# Recognizing the strands and loops of ThiS

A surface that mixes hydrocarbon side chains with charges and exposed backbone poses a chemical problem: a binder must cover the greasy parts without leaving buried polar groups short of partners. The target here, the thiamine biosynthesis protein ThiS from Bacillaceae, offers such a surface to an antibody Fv. Every structure, gain, loss and tie described below is a computational estimate, not a measurement.

Target sequence: MKLKINGDVVQVPDALKSVKELLEHLKLNDQIIIAEVNEEIIQNEKQNNTQIKENDKIELVRFVGGG

Starting Fv: VH: EVQLVESGGGLVQPGGSLRLSCAASGFTISSKYMHWVRQAPGKGLEWVGWIYASKGLADYADSVKGRFTISADTSKNTAYLQMNSLRAEDTAVYYCARRVDSKTYWGQGTLVTVSS VL: DIQMTQSPSSLSASVGDRVTITCRASQDIYHNLAWYQQKPGKAPKLLIYSADTLESGVPSRFSGSGSGTDFTLTISSLQPEDFATYYCQQTLLMPFTFGQGTKVEIK

Computed backbone of the complex, before any changes:
Amino acid sequence: MKLKINGDVVQVPDALKSVKELLEHLKLNDQIIIAEVNEEIIQNEKQNNTQIKENDKIELVRFVGGG
Amino acid sequence: EVQLVESGGGLVQPGGSLRLSCAASGFTISSKYMHWVRQAPGKGLEWVGWIYASKGLADYADSVKGRFTISADTSKNTAYLQMNSLRAEDTAVYYCARRVDSKTYWGQGTLVTVSS
Amino acid sequence: DIQMTQSPSSLSASVGDRVTITCRASQDIYHNLAWYQQKPGKAPKLLIYSADTLESGVPSRFSGSGSGTDFTLTISSLQPEDFATYYCQQTLLMPFTFGQGTKVEIK
């Protein structure tokens, strides 16, 4: 399936079902990542239960906190 | 058209403070990530931090964390970089930037010189 | 953070030469890479986005290639106005990090 990640098209396996699986596929699961799906920020505890689908607009931000 | 204009740069002593402004036109800053990027003389580009004003989120590079604060005034469509406890290594041209789809738009930059 | 490594850090070339600059990412960034040209006293100017897509108004002597971790900017026939510093930037994960730059000097 195709996703739009931070503005660019990224081809990922169709078997990926959740934001958490996407982050694992991208090898970003060892960091604190804010994921935004279709302009909605996905709380960290909901990443495993949030589905992704063809043409979703996703923004990925490493966030350490402290501002 | 997207336009970004930085201002507020100047000469400041080590340990001093300075506030930079980034006036935006052609889009609303509250619903987007606004970035600050700097470039020391003769050196490369270094990301400084970002803000997403409508969601109350900001983050910073380790080199400036605790000293710099990014804020926004959505009524003026302007982002700010508050720089405290300035050091000589903070001397740079400071750019604000905004990414739209696959492209990044830059201001013309404002020079900050930290020198005793 | 995703680290970007450019090579070489500087080069000297003659007008008309073919110039190649490489950029390597610390992890797969797919096609999420941009190339910029910067002249002294100016903001970076976008040349290439999405790894290989030429920005409007950029001369066709500039081209980008690569995907994954290894990317190349090519200037097919160097012109005097191409004397500048070139940067790559990954755009997969904020913060969008930059390579250290490649200074191209015309000799």
């Amino acid at each position: 399936m195709k996703l739009k990640i931070n503005g660019d098209v990224v081809q990922v396996p169709d078997a990926l079902k959740s934001v958490k699986e996407l982050l694992e596929h991208l090898k970003l699961n060892d960091q604190i990542i804010i994921a935004e799906v279709n302009e909605e920020i996905i709380q960290n505890e909901k990443q495993n239960n949030t589905q992704i689908k063809e043409n979703d607009k996703i923004e990925l931000v490493r966030f350490v906190g402290g501002g | 058209e997207v336009q970004l204009v930085e201002s507020g740069g100047g000469l400041v002593q080590p340990g001093g403070s300075l506030r930079l402004s980034c006036a935006a036109s052609g889009f609303t800053i509250s619903s987007k990530y606004m970035h600050w990027v700097r470039q020391a003389p003769g050196k490369g580009l270094e990301w400084v931090g970002w803000i997403y004003a409508s969601k109350g989120l900001a983050d910073y590079a380790d080199s400036v964390k605790g000293r710099f604060t990014i804020s926004a005034d959505t009524s003026k469509n302007t982002a700010y970089l508050q720089m405290n406890s300035l050091r000589a290594e903070d001397t740079a041209v400071y750019y604000c930037a905004r990414r739209v789809d696959s492209k990044t738009y830059w201001g013309q930059g404002t020079l900050v010189t930290v020198s005793s | 953070d995703i680290q970007m490594t450019q090579s070489p850090s500087s080069l000297s070339a003659s007008v008309g030469d073919r110039v190649t600059i490489t950029c390597r990412a610390s992890q797969d960034i797919y096609h999420n890479l941009a190339w910029y040209q910067q002249k002294p006293g100016k903001a970076p100017k976008l040349l290439i986005y999405s790894a290989d897509t030429l920005e409007s108004g950029v001369p066709s002597r500039f081209s980008g290639s690569g995907s994954g971790t290894d990317f190349t900017l090519t200037i097919s026939s160097l012109q005097p106005e191409d004397f500048a510093t070139y940067y790559c930037q990954q755009t997969l994960l904020m913060p969008f990090t930059f390579g250290q730059g490649t200074k191209v000097e015309i000799k």

Numbering is sequential along each chain. Antibody residues carry the label VH or VL, and unlabelled residues belong to the target. Each candidate is made from the incumbent, the best design so far, and compared with it.

## 1. VL N32L

VL N32, in CDR-L1, hydrogen-bonds to the backbone of I5 and rests against D8. In silico, the edit should raise affinity, and it is carried forward. Leucine gives up the hydrogen bond but packs against both D8 and V10, while neighbouring VL H31 gains a bond to the V9 backbone. Covering the valine with hydrocarbon probably repays the lost polar contact.

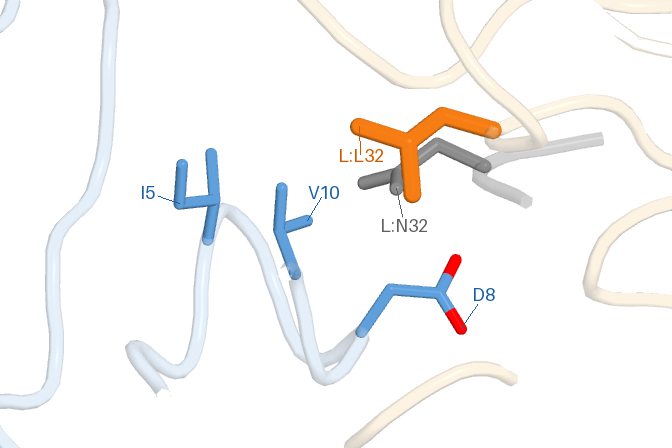
VL N32L beside I5, D8 and V10, with the old side chain gray, the new one orange and target residues blue. Here and below, any dashes link polar atoms that lie close in one sampled model; the description keeps to bonds found in a majority of the models.

## 2. VL L93G

VL L93, in CDR-L3, lies against L28, I33, L60, V61 and R62. One would expect the glycine variant to bind far more weakly than the incumbent. No reliable bound structure emerges. Glycine presumably leaves this largely hydrophobic patch uncovered and may also loosen the loop.

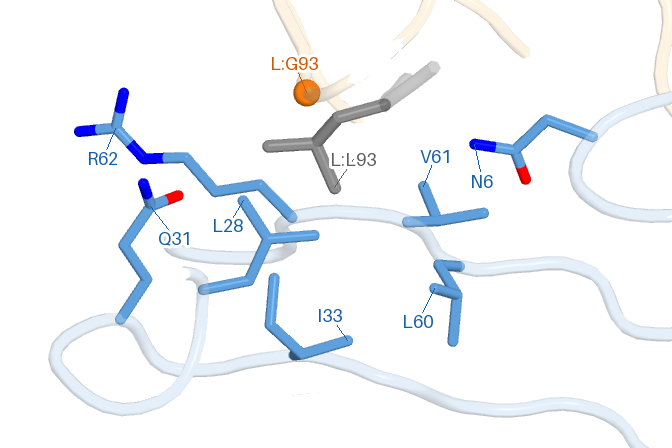
VL L93G with target residues including L28, I33, L60, V61 and R62.

## 3. VH D101S

VH D101, in CDR-H3, forms a salt bridge with K4. Predicted engagement of the target is essentially unchanged by the edit, so the incumbent stays. Serine only grazes N6 and G7, while VH K32 pairs with E36. Either the original bridge is worth little, as is common for solvent-exposed ion pairs, or the new one offsets it.

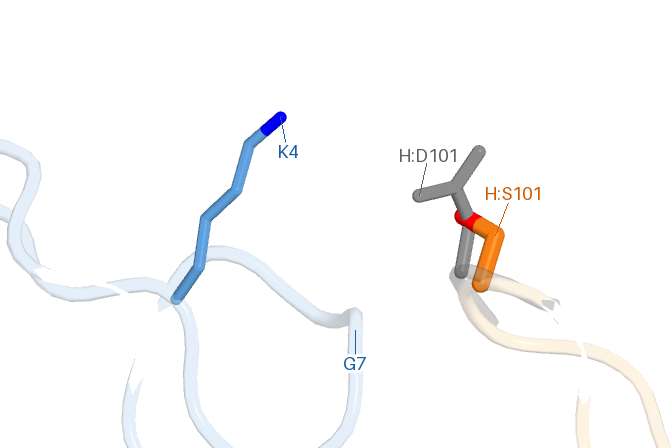
VH D101S near K4 and G7.

## 4. VL Y30F

VL Y30, in CDR-L1, packs against the helical residue L26. The phenylalanine form is predicted to grip the target about as tightly, and is not adopted. Its ring still meets L26, suggesting that the hydroxyl is dispensable.

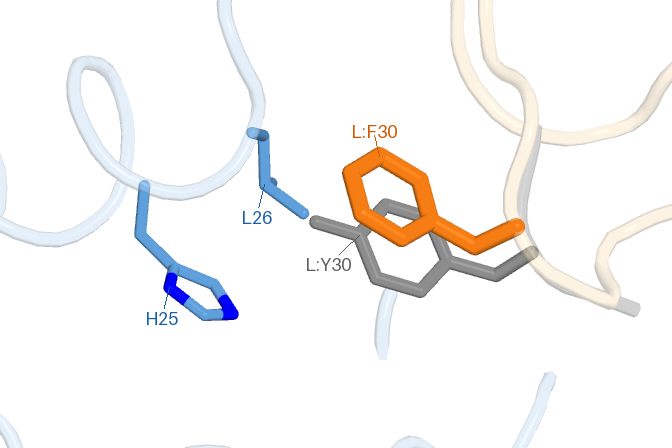
VL Y30F beside H25 and L26.

## 5. VL Y30W

The same tyrosine over L26 now becomes tryptophan. The calculations indicate that this is roughly neutral toward complex formation, and tyrosine stays. The indole spreads across H25, L26 and K27, but the bond from VL S50 to D8 and the contact of VL L93 with L28 disappear. Any of the three rings seems adequate here, with no net reward for size.

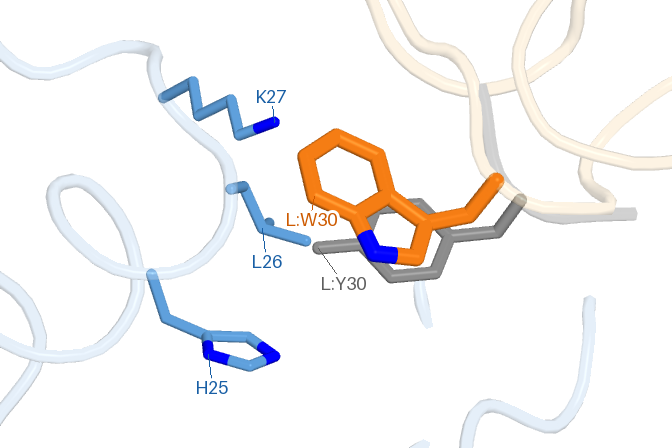
VL Y30W beside H25, L26 and K27.

## 6. VL F96Q

VL F96, in CDR-L3, packs against N6. In silico, glutamine should lower affinity, and it is set aside. It scarcely reaches N6, so a flexible amide appears to be a poor substitute for the ring's packing.

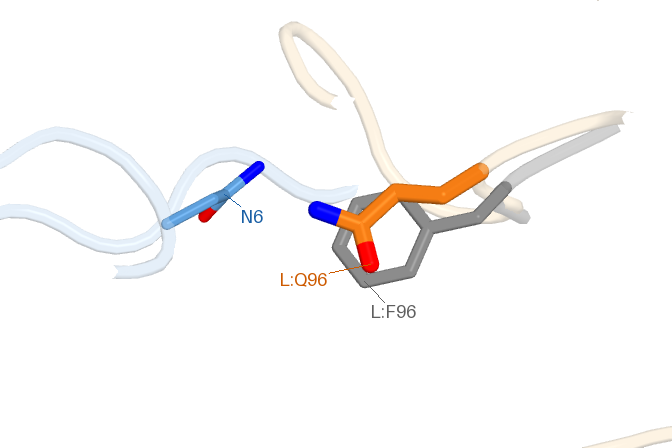
VL F96Q near N6.

## 7. VL F96L

Leucine replaces the same ring against N6. One would expect this variant to bind more weakly than the incumbent, which stays. Leucine makes no lasting target contact, and VH Y33 loses its contacts with E36 and E59. In this loop, hydrophobicity alone does not seem to replace the reach of phenylalanine.

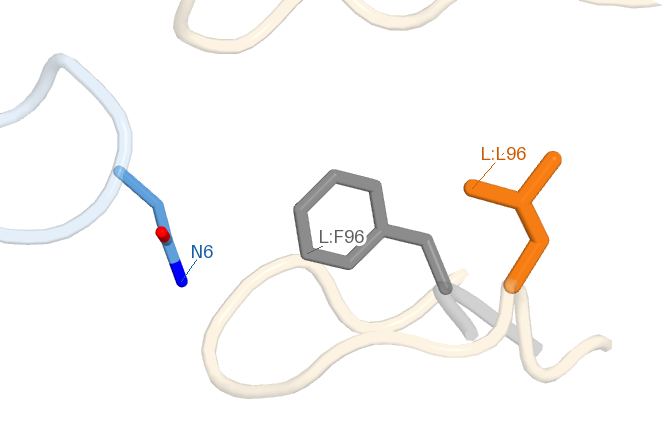
VL F96L near N6.

## 8. VL F96H

Histidine puts a smaller, more polar ring in place of the phenyl against N6. Modelled engagement wanes, and the edit is dropped. Histidine only brushes N6. All three replacements weaken or lose that contact, a plausible shared cause of their results.

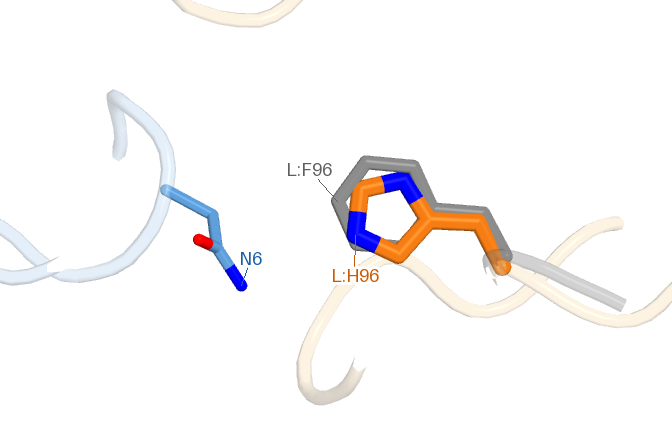
VL F96H near N6.

## 9. VH R99D

VH R99, in CDR-H3, hydrogen-bonds to the N6 backbone, and in the starting design it also paired with D8. The aspartate form is predicted to grip the target far less tightly and is discarded. Its position on the target cannot be modelled with confidence. The likely trouble is that a short carboxylate cannot donate the hydrogen bond and brings negative charge near D8.

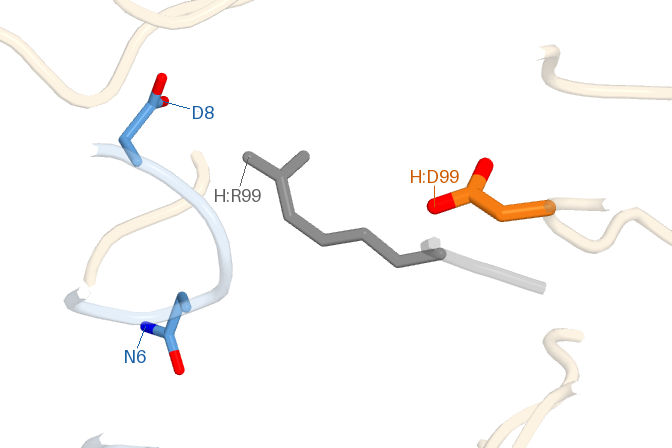
VH R99D laid onto the earlier design's pose, near N6 and D8.

## 10. VL S50L

VL S50, in CDR-L2, hydrogen-bonds to D8. The calculations indicate that leucine disfavors complex formation, so serine stays. Leucine packs against D8, probably crowding the carboxylate while offering it no donor, and a new bond from VL T91 does not make up the loss. Farther away, VH W50 and VH D59 let go of F63, which may add to the cost.

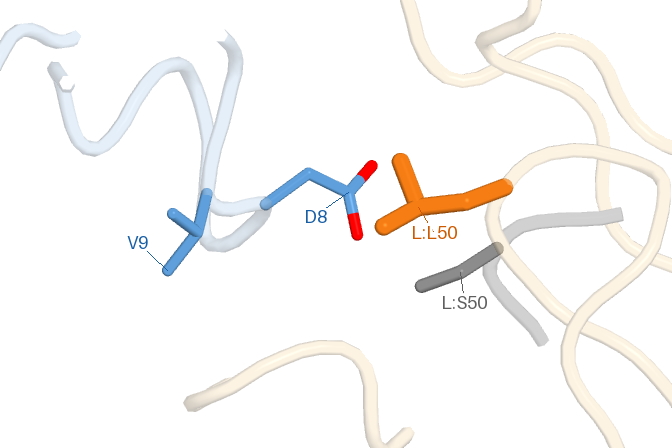
VL S50L beside D8 and V9.

## 11. VH L57A

VH L57, in CDR-H2, rests on I41. In silico, alanine should lower affinity, and the incumbent stays. The methyl group makes no persistent target contact, and VH W50 and VH D59 again release F63. Candidates 3 and 4 lose the leucine's I41 contact without penalty, so the wider disturbance may matter more.

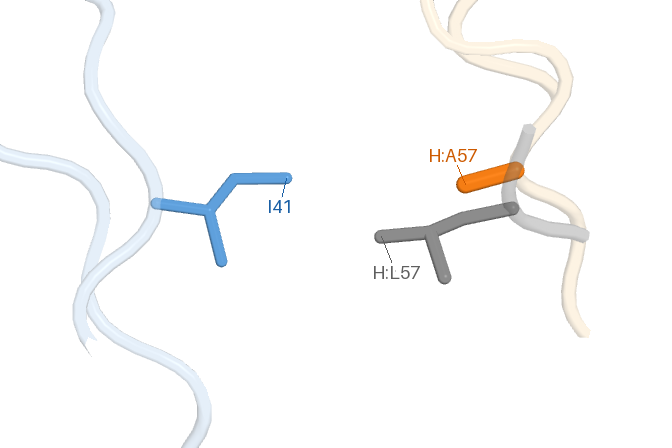
VH L57A near I41.

## 12. VL P95N

VL P95, in CDR-L3, makes only glancing contact with R62. One would expect the asparagine variant to bind more tightly, and it becomes the incumbent. Asparagine packs against R62 and hydrogen-bonds to its backbone, which proline cannot do as a donor. That bond probably explains the gain, perhaps helped by a freer loop. Several shifts elsewhere also appear in candidate 7, making them a less likely cause.

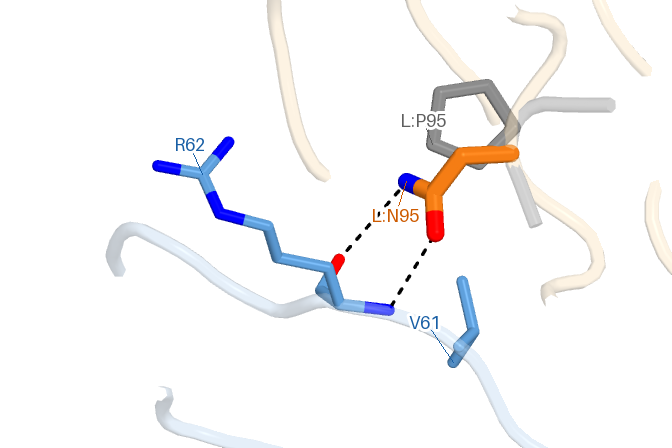
VL P95N beside V61 and R62.

## 13. VL F96L

The edit of candidate 7 is now made next to VL N95, in a design where VL F96 has no sustained target contact. Computed engagement intensifies, and the edit is carried forward. Leucine makes no steady contact either, and VH Y52 loses a bond to E36, so the contacts do not explain the gain. Possibly the ring, having left N6, suits the altered loop less well than leucine. The same edit can evidently change sign when its neighbour changes.

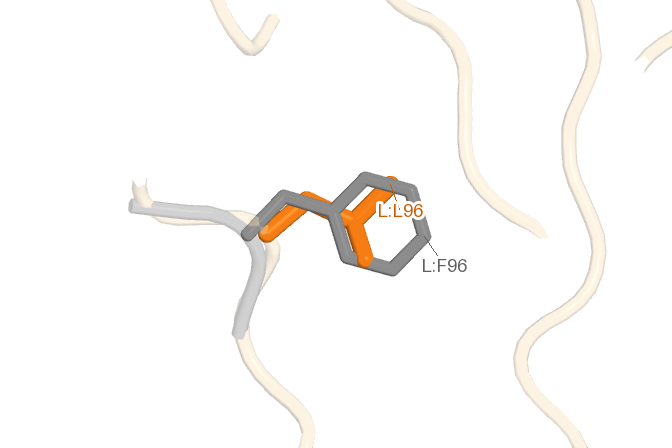
VL F96L, with no target residue close enough to be drawn.

## 14. VH A58T

VH A58, in CDR-H2, just brushes F63. The threonine form is predicted to grip the target about as tightly, and alanine stays. Threonine skims F63, G66 and G67, apparently too lightly to matter.

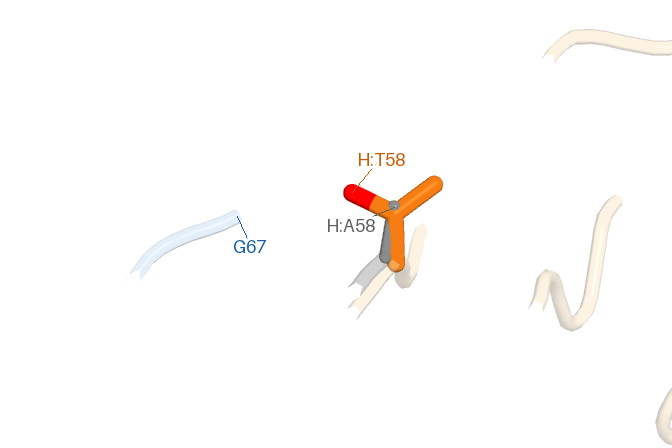
VH A58T near G67.

## 15. VH Y52I

VH Y52, in CDR-H2, packs against I41. The calculations indicate that isoleucine is about neutral toward complex formation, so the incumbent stands. Isoleucine hardly touches I41, suggesting that the ring's contact contributes little.

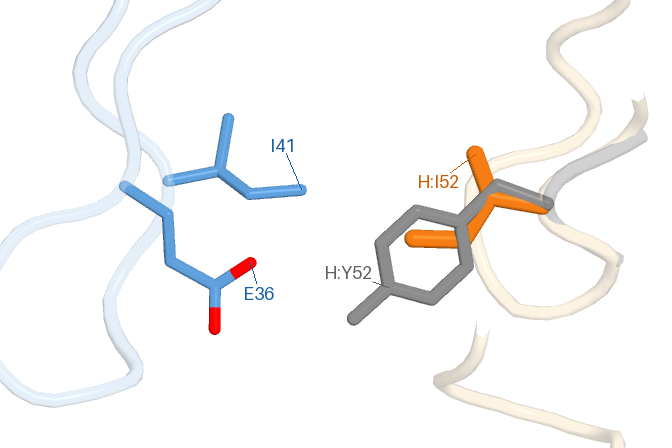
VH Y52I near E36 and I41.

## What the site asks of a binder

The best design carries VL N32L + P95N + F96L. Its interface is modelled with confidence, and it is predicted to bind far more tightly than the starting Fv.

Final Fv: VH: EVQLVESGGGLVQPGGSLRLSCAASGFTISSKYMHWVRQAPGKGLEWVGWIYASKGLADYADSVKGRFTISADTSKNTAYLQMNSLRAEDTAVYYCARRVDSKTYWGQGTLVTVSS VL: DIQMTQSPSSLSASVGDRVTITCRASQDIYHLLAWYQQKPGKAPKLLIYSADTLESGVPSRFSGSGSGTDFTLTISSLQPEDFATYYCQQTLLMNLTFGQGTKVEIK

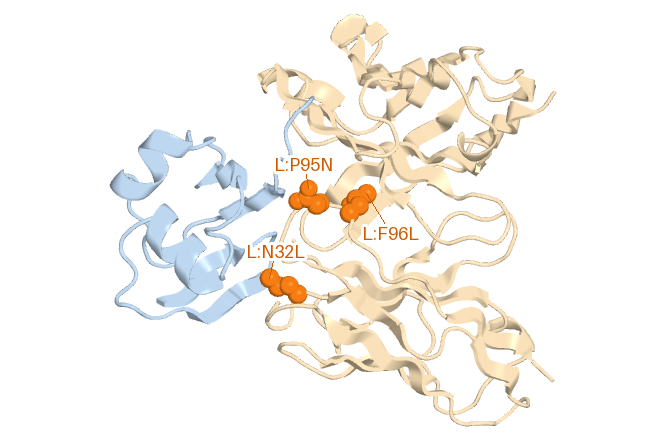
The final complex, with the target pale blue, the binder pale orange and the side chains that differ from the start as orange spheres.

The predictions favor hydrocarbon where the target offers it: leucine at VL 32 over I5 and V10, and at VL 93 against L28 and L60. They also favor keeping VH L57 and the contacts of VH W50 and VH D59 with F63. Polar groups do best with matching partners, namely serine at VL 50 for D8 and asparagine at VL 95 for the R62 backbone. Arginine is preferred to aspartate at VH 99, although it makes no clear target contact in the final model.

The choice at VL 96 depends on its neighbour, with phenylalanine favored after proline and leucine after asparagine. VL 30 accepts each aromatic ring tried, and VH 52, VH 58 and VH 101 tolerate their edits without gain. The predictions argue against stripping the side chain from VL 93, shrinking VH 57, placing an acid at VH 99, or trading the hydrogen bond from VL 50 to D8 for hydrocarbon.